# Nanobody mutations against a Streptomyces regulator

The target is a helix-turn-helix transcriptional regulator from Streptomyces, or possibly one domain of it.

Target sequence: MPRNPHAAIPAPPGCMWIADAADHLGLSIHTLYKWRQLDTGPASFAIGRKVAYRIDVLDAYLDSLQAPRRIDTAPTRRSRRTRRPAAA

Starting nanobody sequence: QVQLQESGGGLVQPGGSLRLSCAASGFTLDVYYMSWVRQAPGEGREWVSQINVPTGRTYYADSVKGRFTIARDNVKNTLYLLMDSLKSDDTAVYYCARELFPGRPDSWGQGTQVTVSS

Computed backbone of the complex, before any changes:
């Protein structure tokens, strides 16, 4: 069957494309692209040339912003300069 | 519901090796960051290693670089930590964690004990 080159390809079930993910988070799409470049932010993955996010990951990320009770965690990229593991 | 189950710990002599496993259920690894964290007796938790599962990029604490390898098997939905050249300082309970983004764990396993006795 001929392909319809003008049809928008929907994101897989449970996912949204990066532009919709940006709207979902209330952020610029450029922020999400920057996060991918820095290997940080909510997890994302490629399907061909398009970038997708699982909706449950985005929602869990938003939930985590509301209750940040955190442990001594993995260093953020290039930001652990003065911290040392507590007498661990 | 999200569950993580670590296994493969045990007693080992210095210089020995172990492979830890972390079986995940209730979610698939292939779209998350995953990490190993350890806690020695009487001490705080120490981050050990992390993998961005979608891209395969790996990161290690300086204390384990060159000795430990994080890996995963997406078909078995299982994360691994291959530990070589073990030292007494590696004695700890090792936890597998799912992270929403680097530094933000939201789920943990129950842990597996690794004891390196001299």
């Amino acid at each position: 069957m001929p392909r319809n080159p003008h049809a928008a390809i929907p994101a897989p079930p449970g996912c949204m494309w990066i532009a919709d993910a940006a709207d979902h988070l209330g952020l610029s799409i450029h922020t999400l692209y920057k996060w991918r470049q820095l290997d940080t932010g909510p997890a994302s993955f490629a399907i061909g040339r398009k970038v997708a996010y699982r909706i449950d990951v985005l929602d869990a990320y938003l939930d985590s912003l509301q209750a940040p009770r955190r442990i001594d965690t993995a260093p953020t990229r290039r930001s652990r300069r003065t911290r040392r593991p507590a007498a661990a | 519901q999200v569950q993580l189950q670590e296994s493969g710990g045990g007693l080992v002599q210095p210089g020995g090796s172990l492979r830890l496993s972390c079986a995940a259920s209730g979610f698939t690894l292939d779209v998350y960051y995953m990490s190993w964290v350890r806690q020695a007796p009487g001490e705080g938790r120490e981050w050990v290693s992390q993998i961005n599962v979608p891209t395969g990029r790996t990161y290690y604490a300086d204390s384990v670089k060159g000795r430990f390898t994080i890996a995963r098997d997406n078909v078995k939905n299982t994360l691994y930590l291959l530990m070589d050249s073990l030292k007494s300082d590696d004695t700890a309970v090792y936890y597998c964690a799912r992270e929403l983004f680097p530094g933000r764990p939201d789920s943990w396993g129950q842990g597996t004990q690794v004891t390196v006795s001299s």

Every structure and outcome here comes from computational prediction, not from measurements of binding.

## Step 1

What happens if we mutate the nanobody's Tyr33 to Arg, in CDR1?

Result: The mutation is predicted to be tolerated, but brings no clear gain and is not kept. Tyr33 hydrogen-bonds to the backbone of target Gly41 and rests against target Ala43. Arginine bonds to the target backbone from Asp39 to Gly41 and forms a salt bridge with that aspartate. However, the pose shifts and binder Val31 and Pro54 leave target Phe45, which may offset the new bonds.

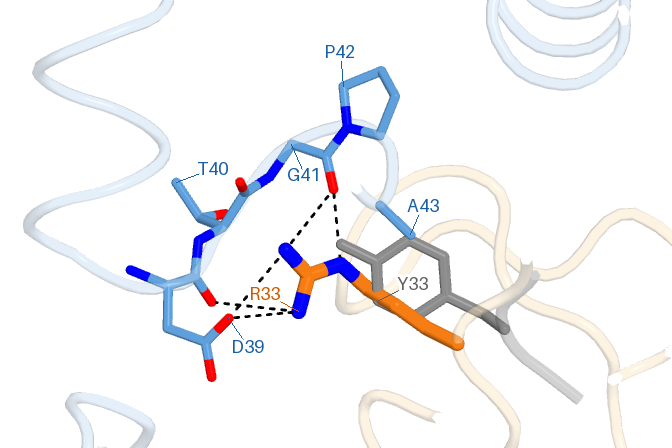
Tyr33 (old side chain, gray) to Arg (new, orange), with target residues Asp39 through Ala43 in blue. These views use one predicted model apiece and draw its polar contacts as dashes; only those that persist from model to model count as bonds in the text.

## Step 2

How does Tyr33 to Met compare?

Result: Predicted affinity falls. The complex cannot be modelled reliably, so the new contacts are unknown. Methionine lacks tyrosine's hydroxyl, and losing the bond to target Gly41 is a plausible cost.

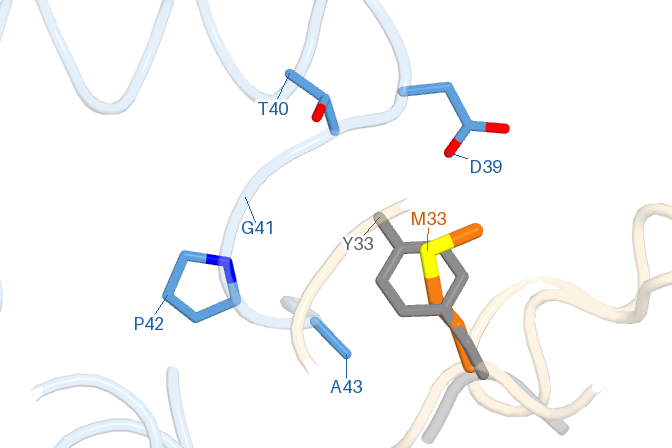
Tyr33 to Met, beside target Asp39, Gly41 and Ala43.

## Step 3

And a branched side chain, Tyr33 to Leu?

Result: This is predicted to be damaging, and no dependable pose emerges. Tyrosine and arginine can both donate side-chain hydrogen bonds to the target backbone, while methionine and leucine cannot, suggesting that hydrophobic bulk is not enough here.

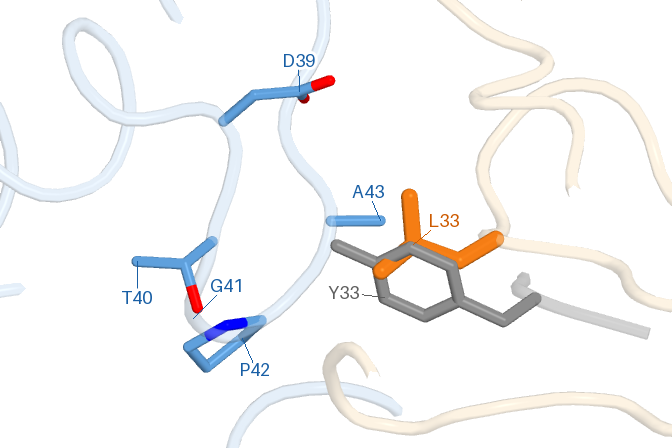
Tyr33 to Leu, near target Asp39 through Ala43.

## Step 4

What if Arg57 to Glu and Tyr59 to Thr in CDR2 accompany Phe101 to Tyr in CDR3?

Result: The modelled interaction gets weaker. Originally, Arg57 forms a salt bridge and Tyr59 a hydrogen bond with target Asp39, while Phe101 lies against target Gly41 and Tyr61. Glutamate might repel that aspartate, but the new placement is too uncertain to say.

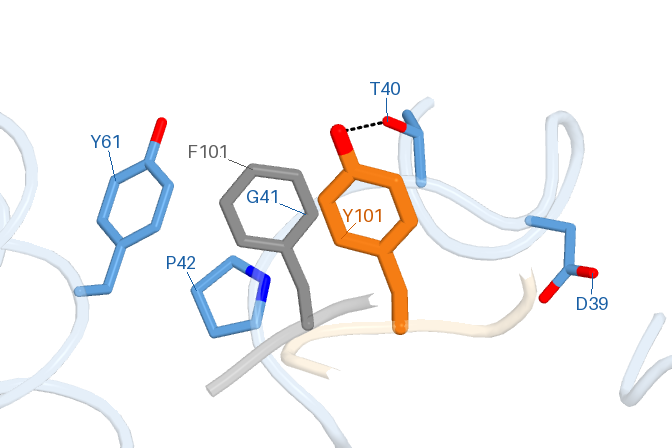
Phe101 to Tyr, with target Asp39, Gly41 and Tyr61.

## Step 5

What does Phe101 to Tyr do alone?

Result: It is predicted to destabilize the complex. No trustworthy structure shows why, though an added hydroxyl may be hard to accommodate beside target Gly41 and Tyr61.

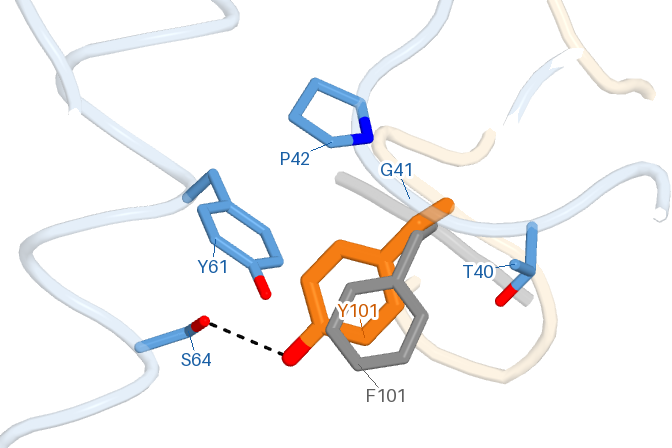
Phe101 to Tyr, among target Gly41, Tyr61 and Ser64.

## Step 6

What about a charge there, Phe101 to Glu?

Result: Predicted affinity drops, and the start remains the best design so far. The new pose is unresolved, but trading a nonpolar ring for a carboxylate probably sacrifices the packing against target Gly41 and Tyr61.

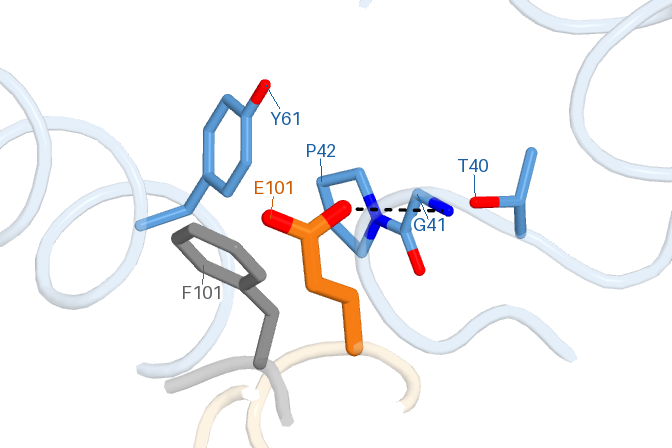
Phe101 to Glu, near target Gly41, Pro42 and Tyr61.

## Step 7

What follows from changing all three loops, with Asp30 to Gly, Pro54 to Asn and Arg104 to Tyr?

Result: Predicted affinity rises sharply, and all three mutations carry forward. In CDR1, Gly30 grazes target Phe45, where Asp30 had no lasting contact. In CDR2, Asn54 keeps proline's packing against that ring. In CDR3, Tyr104 settles against target Ser64, whereas Arg104 only brushed target Ser64 and Arg70.

In the shifted pose, binder Tyr33 and Arg57 gain packing against target Asp39. That fit, or reduced repulsion near target Arg70, may help, but no single mutation can take the credit.

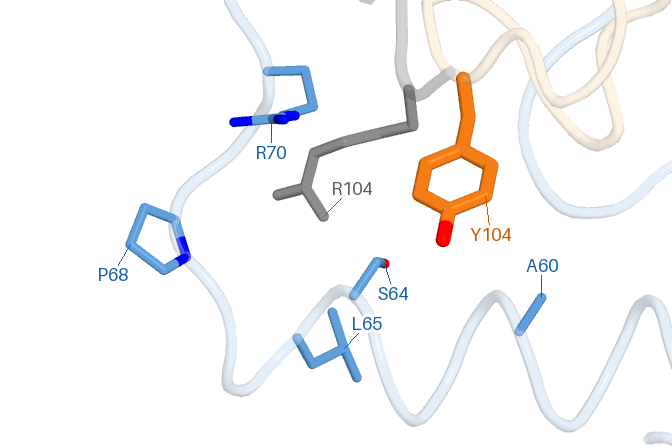
Arg104 to Tyr, with target Ser64, Pro68 and Arg70.

## Step 8

On this new background, how does Pro105 to Phe in CDR3 fare?

Result: The modelled interaction gets stronger, making this the best design so far. Neither residue touches the target consistently in this comparison, so the effect may be indirect, through the removal of proline's backbone constraint. Binder Phe101 gains contact with target Ala60 and binder Tyr59 with target Arg84, while binder Tyr104 leaves target Ser64.

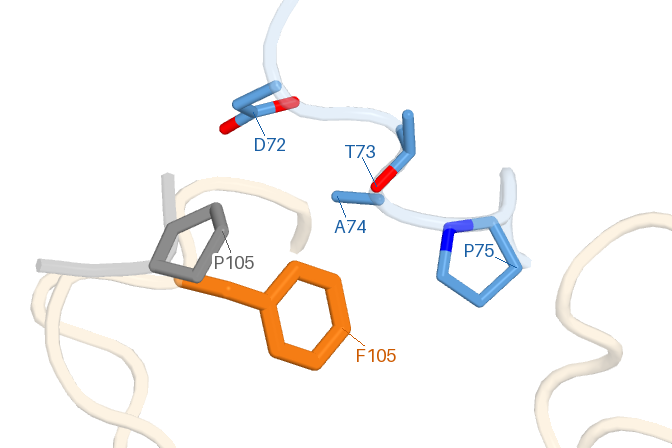
Pro105 to Phe, with target Asp72 through Pro75.

## Step 9

Suppose we combine Arg57 to Tyr with Pro102 to Gln and Gly103 to Lys in CDR3?

Result: The combination is predicted to be damaging. Tyr57 touches target Asp39 and Arg83 through Pro85, but cannot replace arginine's salt bridge. Gln102 exchanges packing against target Thr40 for a hydrogen bond to target Arg78, which Lys103 only skims. The lost charge pair is one possible cause.

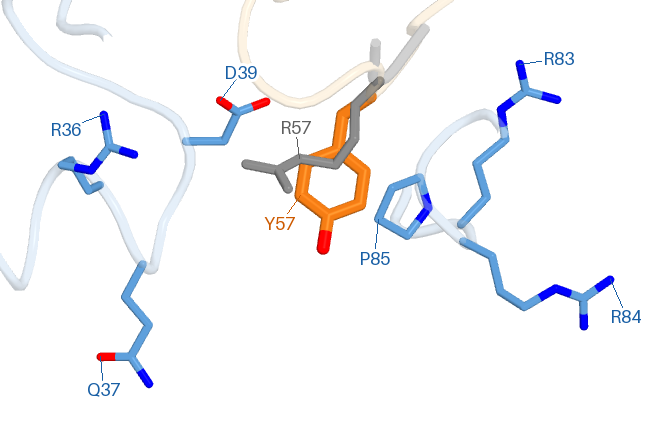
Arg57 to Tyr, beside target Asp39 and Arg83 through Pro85.

## Step 10

What do Tyr59 to Lys, Phe101 to Gly and Tyr104 to Arg do together?

Result: Predicted affinity falls steeply. Lys59 scarcely reaches target Asp39, to which tyrosine was hydrogen-bonded. Gly101 gives up the ring that met target Gly41, Ala60, Tyr61 and Ser64. Arg104 loses tyrosine's bond to target Arg69 and brings positive charge near target Arg70. Any of these could contribute.

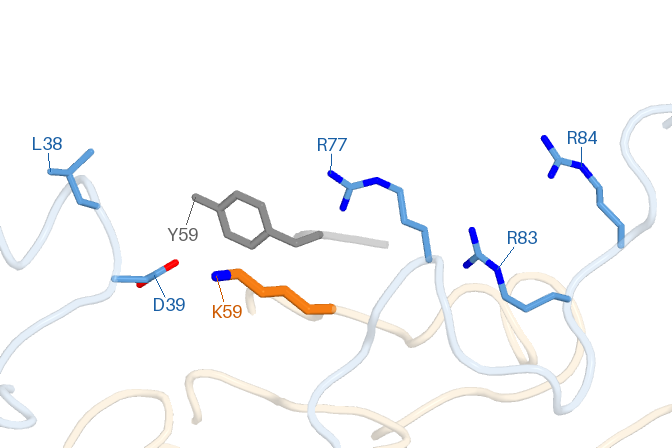
Tyr59 to Lys, with target Asp39, Arg83 and Arg84.

## Step 11

How about Asn54 to Ser, Pro102 to Thr and Tyr104 to His?

Result: Predicted affinity is essentially unchanged, and the set is not adopted. Ser54 stays against target Phe45 and adds hydrogen bonds to target Arg36 and the backbone of target Ala46. Thr102 has looser contact with target Thr40, and His104 lets go of target Arg69. Gains and losses may cancel.

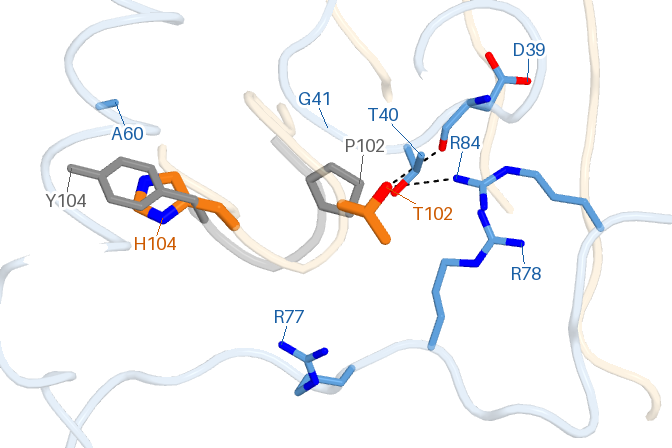
Pro102 to Thr and Tyr104 to His, with target Asp39, Thr40, Gly41 and Ala60.

## Step 12

What should we expect from Tyr32 to Asp and Tyr33 to Val in CDR1, plus Phe101 to Val?

Result: The modelled interaction gets much weaker, and the nanobody cannot be placed with confidence. Tyr32 had bonded to target Arg54, Tyr33 to the backbone of target Thr40, and Phe101 had packed around target Tyr61. The shorter replacements probably cannot span those distances.

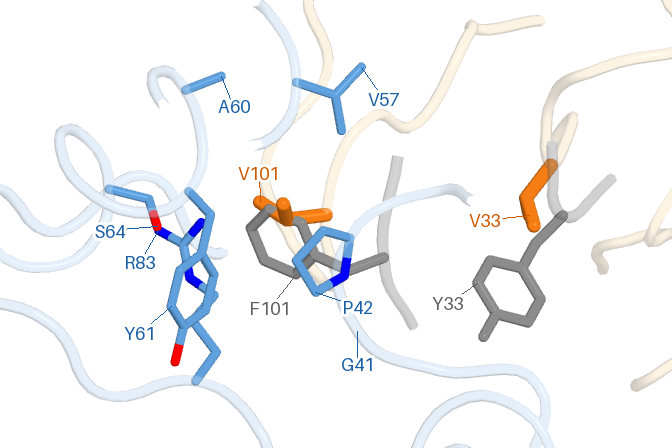
Phe101 to Val and Tyr33 to Val, with target Gly41, Ala60, Tyr61 and Ser64.

## Step 13

What is the effect of Leu100 to Val in CDR3?

Result: It is predicted to destabilize the complex severely. Both residues make a backbone-to-backbone hydrogen bond with target Ala43 and touch target Val57, so their own contacts do not explain the loss. The pose moves, however, costing binder Tyr32 its packing against target Arg54 and binder Phe101 its contact with target Ala60. Leucine's shape may help position those neighbours.

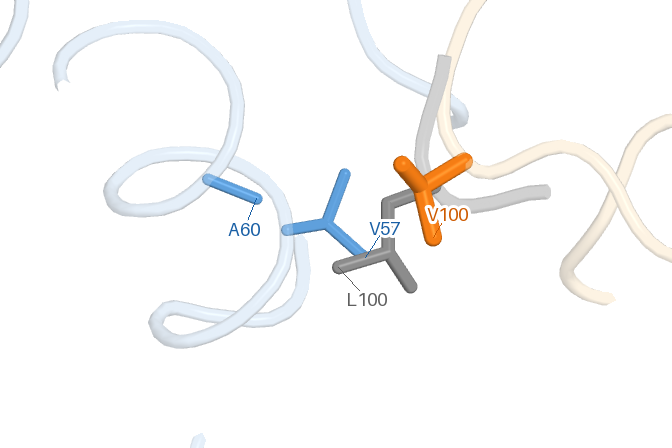
Leu100 to Val, beside target Val57 and Ala60.

## Step 14

With the loops changed since step 5, how does Phe101 to Tyr fare now?

Result: It is predicted to be highly damaging. Tyrosine retains contact with target Gly41, Tyr61 and Ser64, and even hydrogen-bonds to the serine. But it loses target Ala60, and in the altered pose binder Tyr59 parts from target Arg84. The new bond apparently does not repay the disturbed packing.

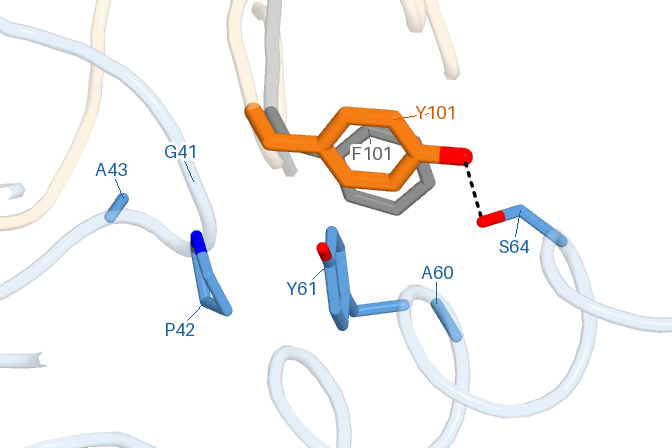
Phe101 to Tyr, among target Gly41, Ala60, Tyr61 and Ser64.

## Step 15

What happens with Val53 to Gly in CDR2?

Result: The mutation is predicted to be advantageous and joins the best design so far. Neither residue has a persistent target contact, but the pose adjusts: binder Tyr33 now hydrogen-bonds to target Asp39, and binder Asn54 to the backbone of target Ala46. Glycine's flexibility may let nearby residues reach these partners.

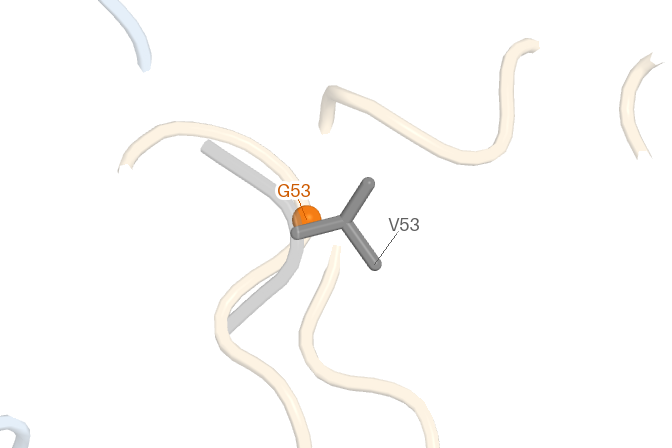
Val53 to Gly, with no target residue close enough to draw.

## Step 16

Where do Gln50 to Ser and Asn54 to Pro in CDR2, together with Phe101 to Tyr, take us?

Result: Predicted affinity plunges, with no reliable pose to inspect. Gln50 had no regular target partner, while Asn54 bonded to target Ala46, a link proline would probably lose. Tyr101 is a suspect, given its predicted harm alone, but its share is not isolated here.

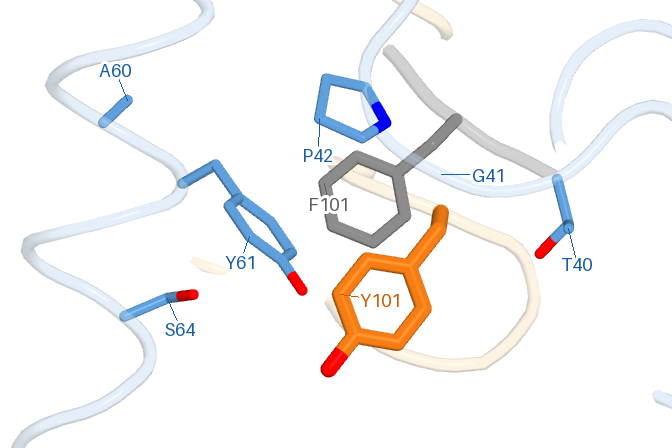
Phe101 to Tyr, near target Thr40, Gly41, Ala60 and Tyr61.

## Step 17

What about Tyr32 to Thr, Asn52 to Arg and Phe105 to Leu, one in each loop?

Result: The modelled interaction becomes far weaker. Thr32 loses tyrosine's hold on target Arg54 and Val57. Arg52 bonds to the backbone of target Asp39, replacing asparagine's bond to that residue. Leu105 only brushes target Ile71 and Thr73, whereas Phe105 rests on target Ala74 in the best design so far. Binder Val31 also leaves target Arg54, so a loosened CDR1 may be part of the cause.

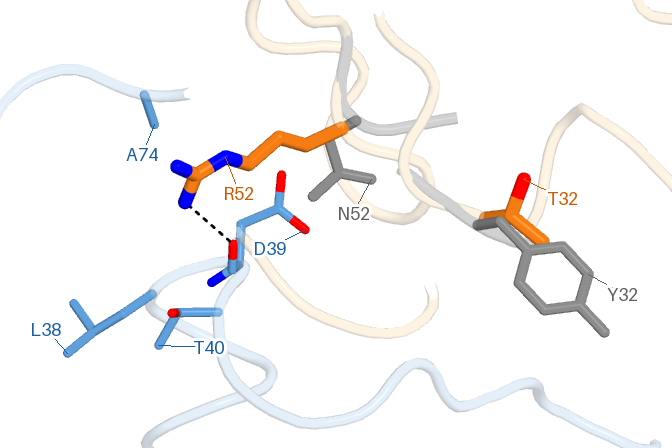
Asn52 to Arg and Tyr32 to Thr, with the old binder overlaid on the new pose, near target Leu38, Asp39 and Thr40.

## Step 18

How do Val31 to Thr in CDR1 and Asn52 to Tyr and Gly53 to Val in CDR2 combine?

Result: They are predicted to destabilize the complex and are not kept. Thr31 swaps packing against target Arg54 for a hydrogen bond. Tyr52 touches target Asp39 without asparagine's hydrogen bond, and binder Tyr33 moves from that aspartate to the target's Thr40 and Gly41 backbone. Reversing step 15 may contribute, alongside the bulkier residue at 52.

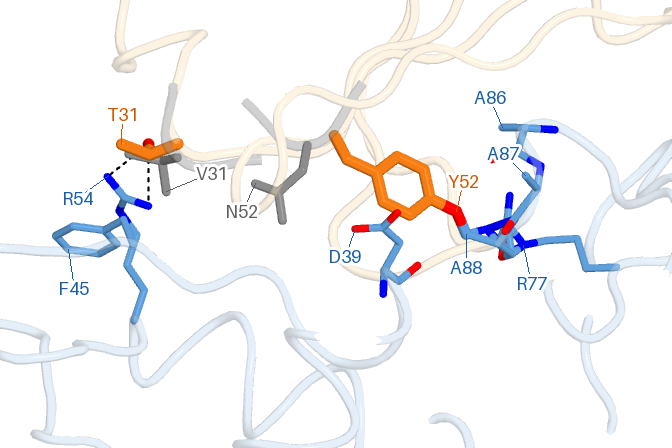
Val31 to Thr and Asn52 to Tyr, with target Asp39, Phe45 and Arg54.

## What does this target want from a binder?

The best design overall comes from step 15, with predicted affinity far above the start. It carries Asp30 to Gly, Val53 to Gly, Pro54 to Asn, Arg104 to Tyr and Pro105 to Phe.

Final nanobody sequence: QVQLQESGGGLVQPGGSLRLSCAASGFTLGVYYMSWVRQAPGEGREWVSQINGNTGRTYYADSVKGRFTIARDNVKNTLYLLMDSLKSDDTAVYYCARELFPGYFDSWGQGTQVTVSS

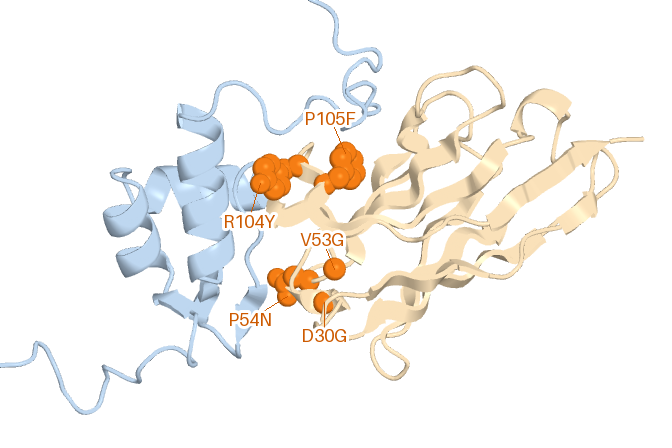
The final complex, with the target pale blue, the binder pale orange and side chains that differ from the start as orange spheres.

The predictions favor surrounding target Asp39 with hydrogen-bond donors and a positive charge, supplied by binder Tyr33, Asn52, Tyr59 and Arg57. Alongside, they favor closely fitted nonpolar residues: binder Leu100 against target Val57, and binder Phe101 against target Gly41, Ala60, Tyr61 and Ser64. Binder Val31, Tyr32 and Asn54 cover the target's strand residues Phe45, Ala46 and Arg54. Glycine at binder position 53 and phenylalanine at 105 are also preferred, possibly through loop shape.

In the binder, the predictions argue against methionine or leucine at 33, valine at 100, and a hydroxyl or negative charge at 101. Combinations that replace Tyr32, Asn52, Arg57 or Tyr59 also lower predicted affinity, although none of those positions is tested alone.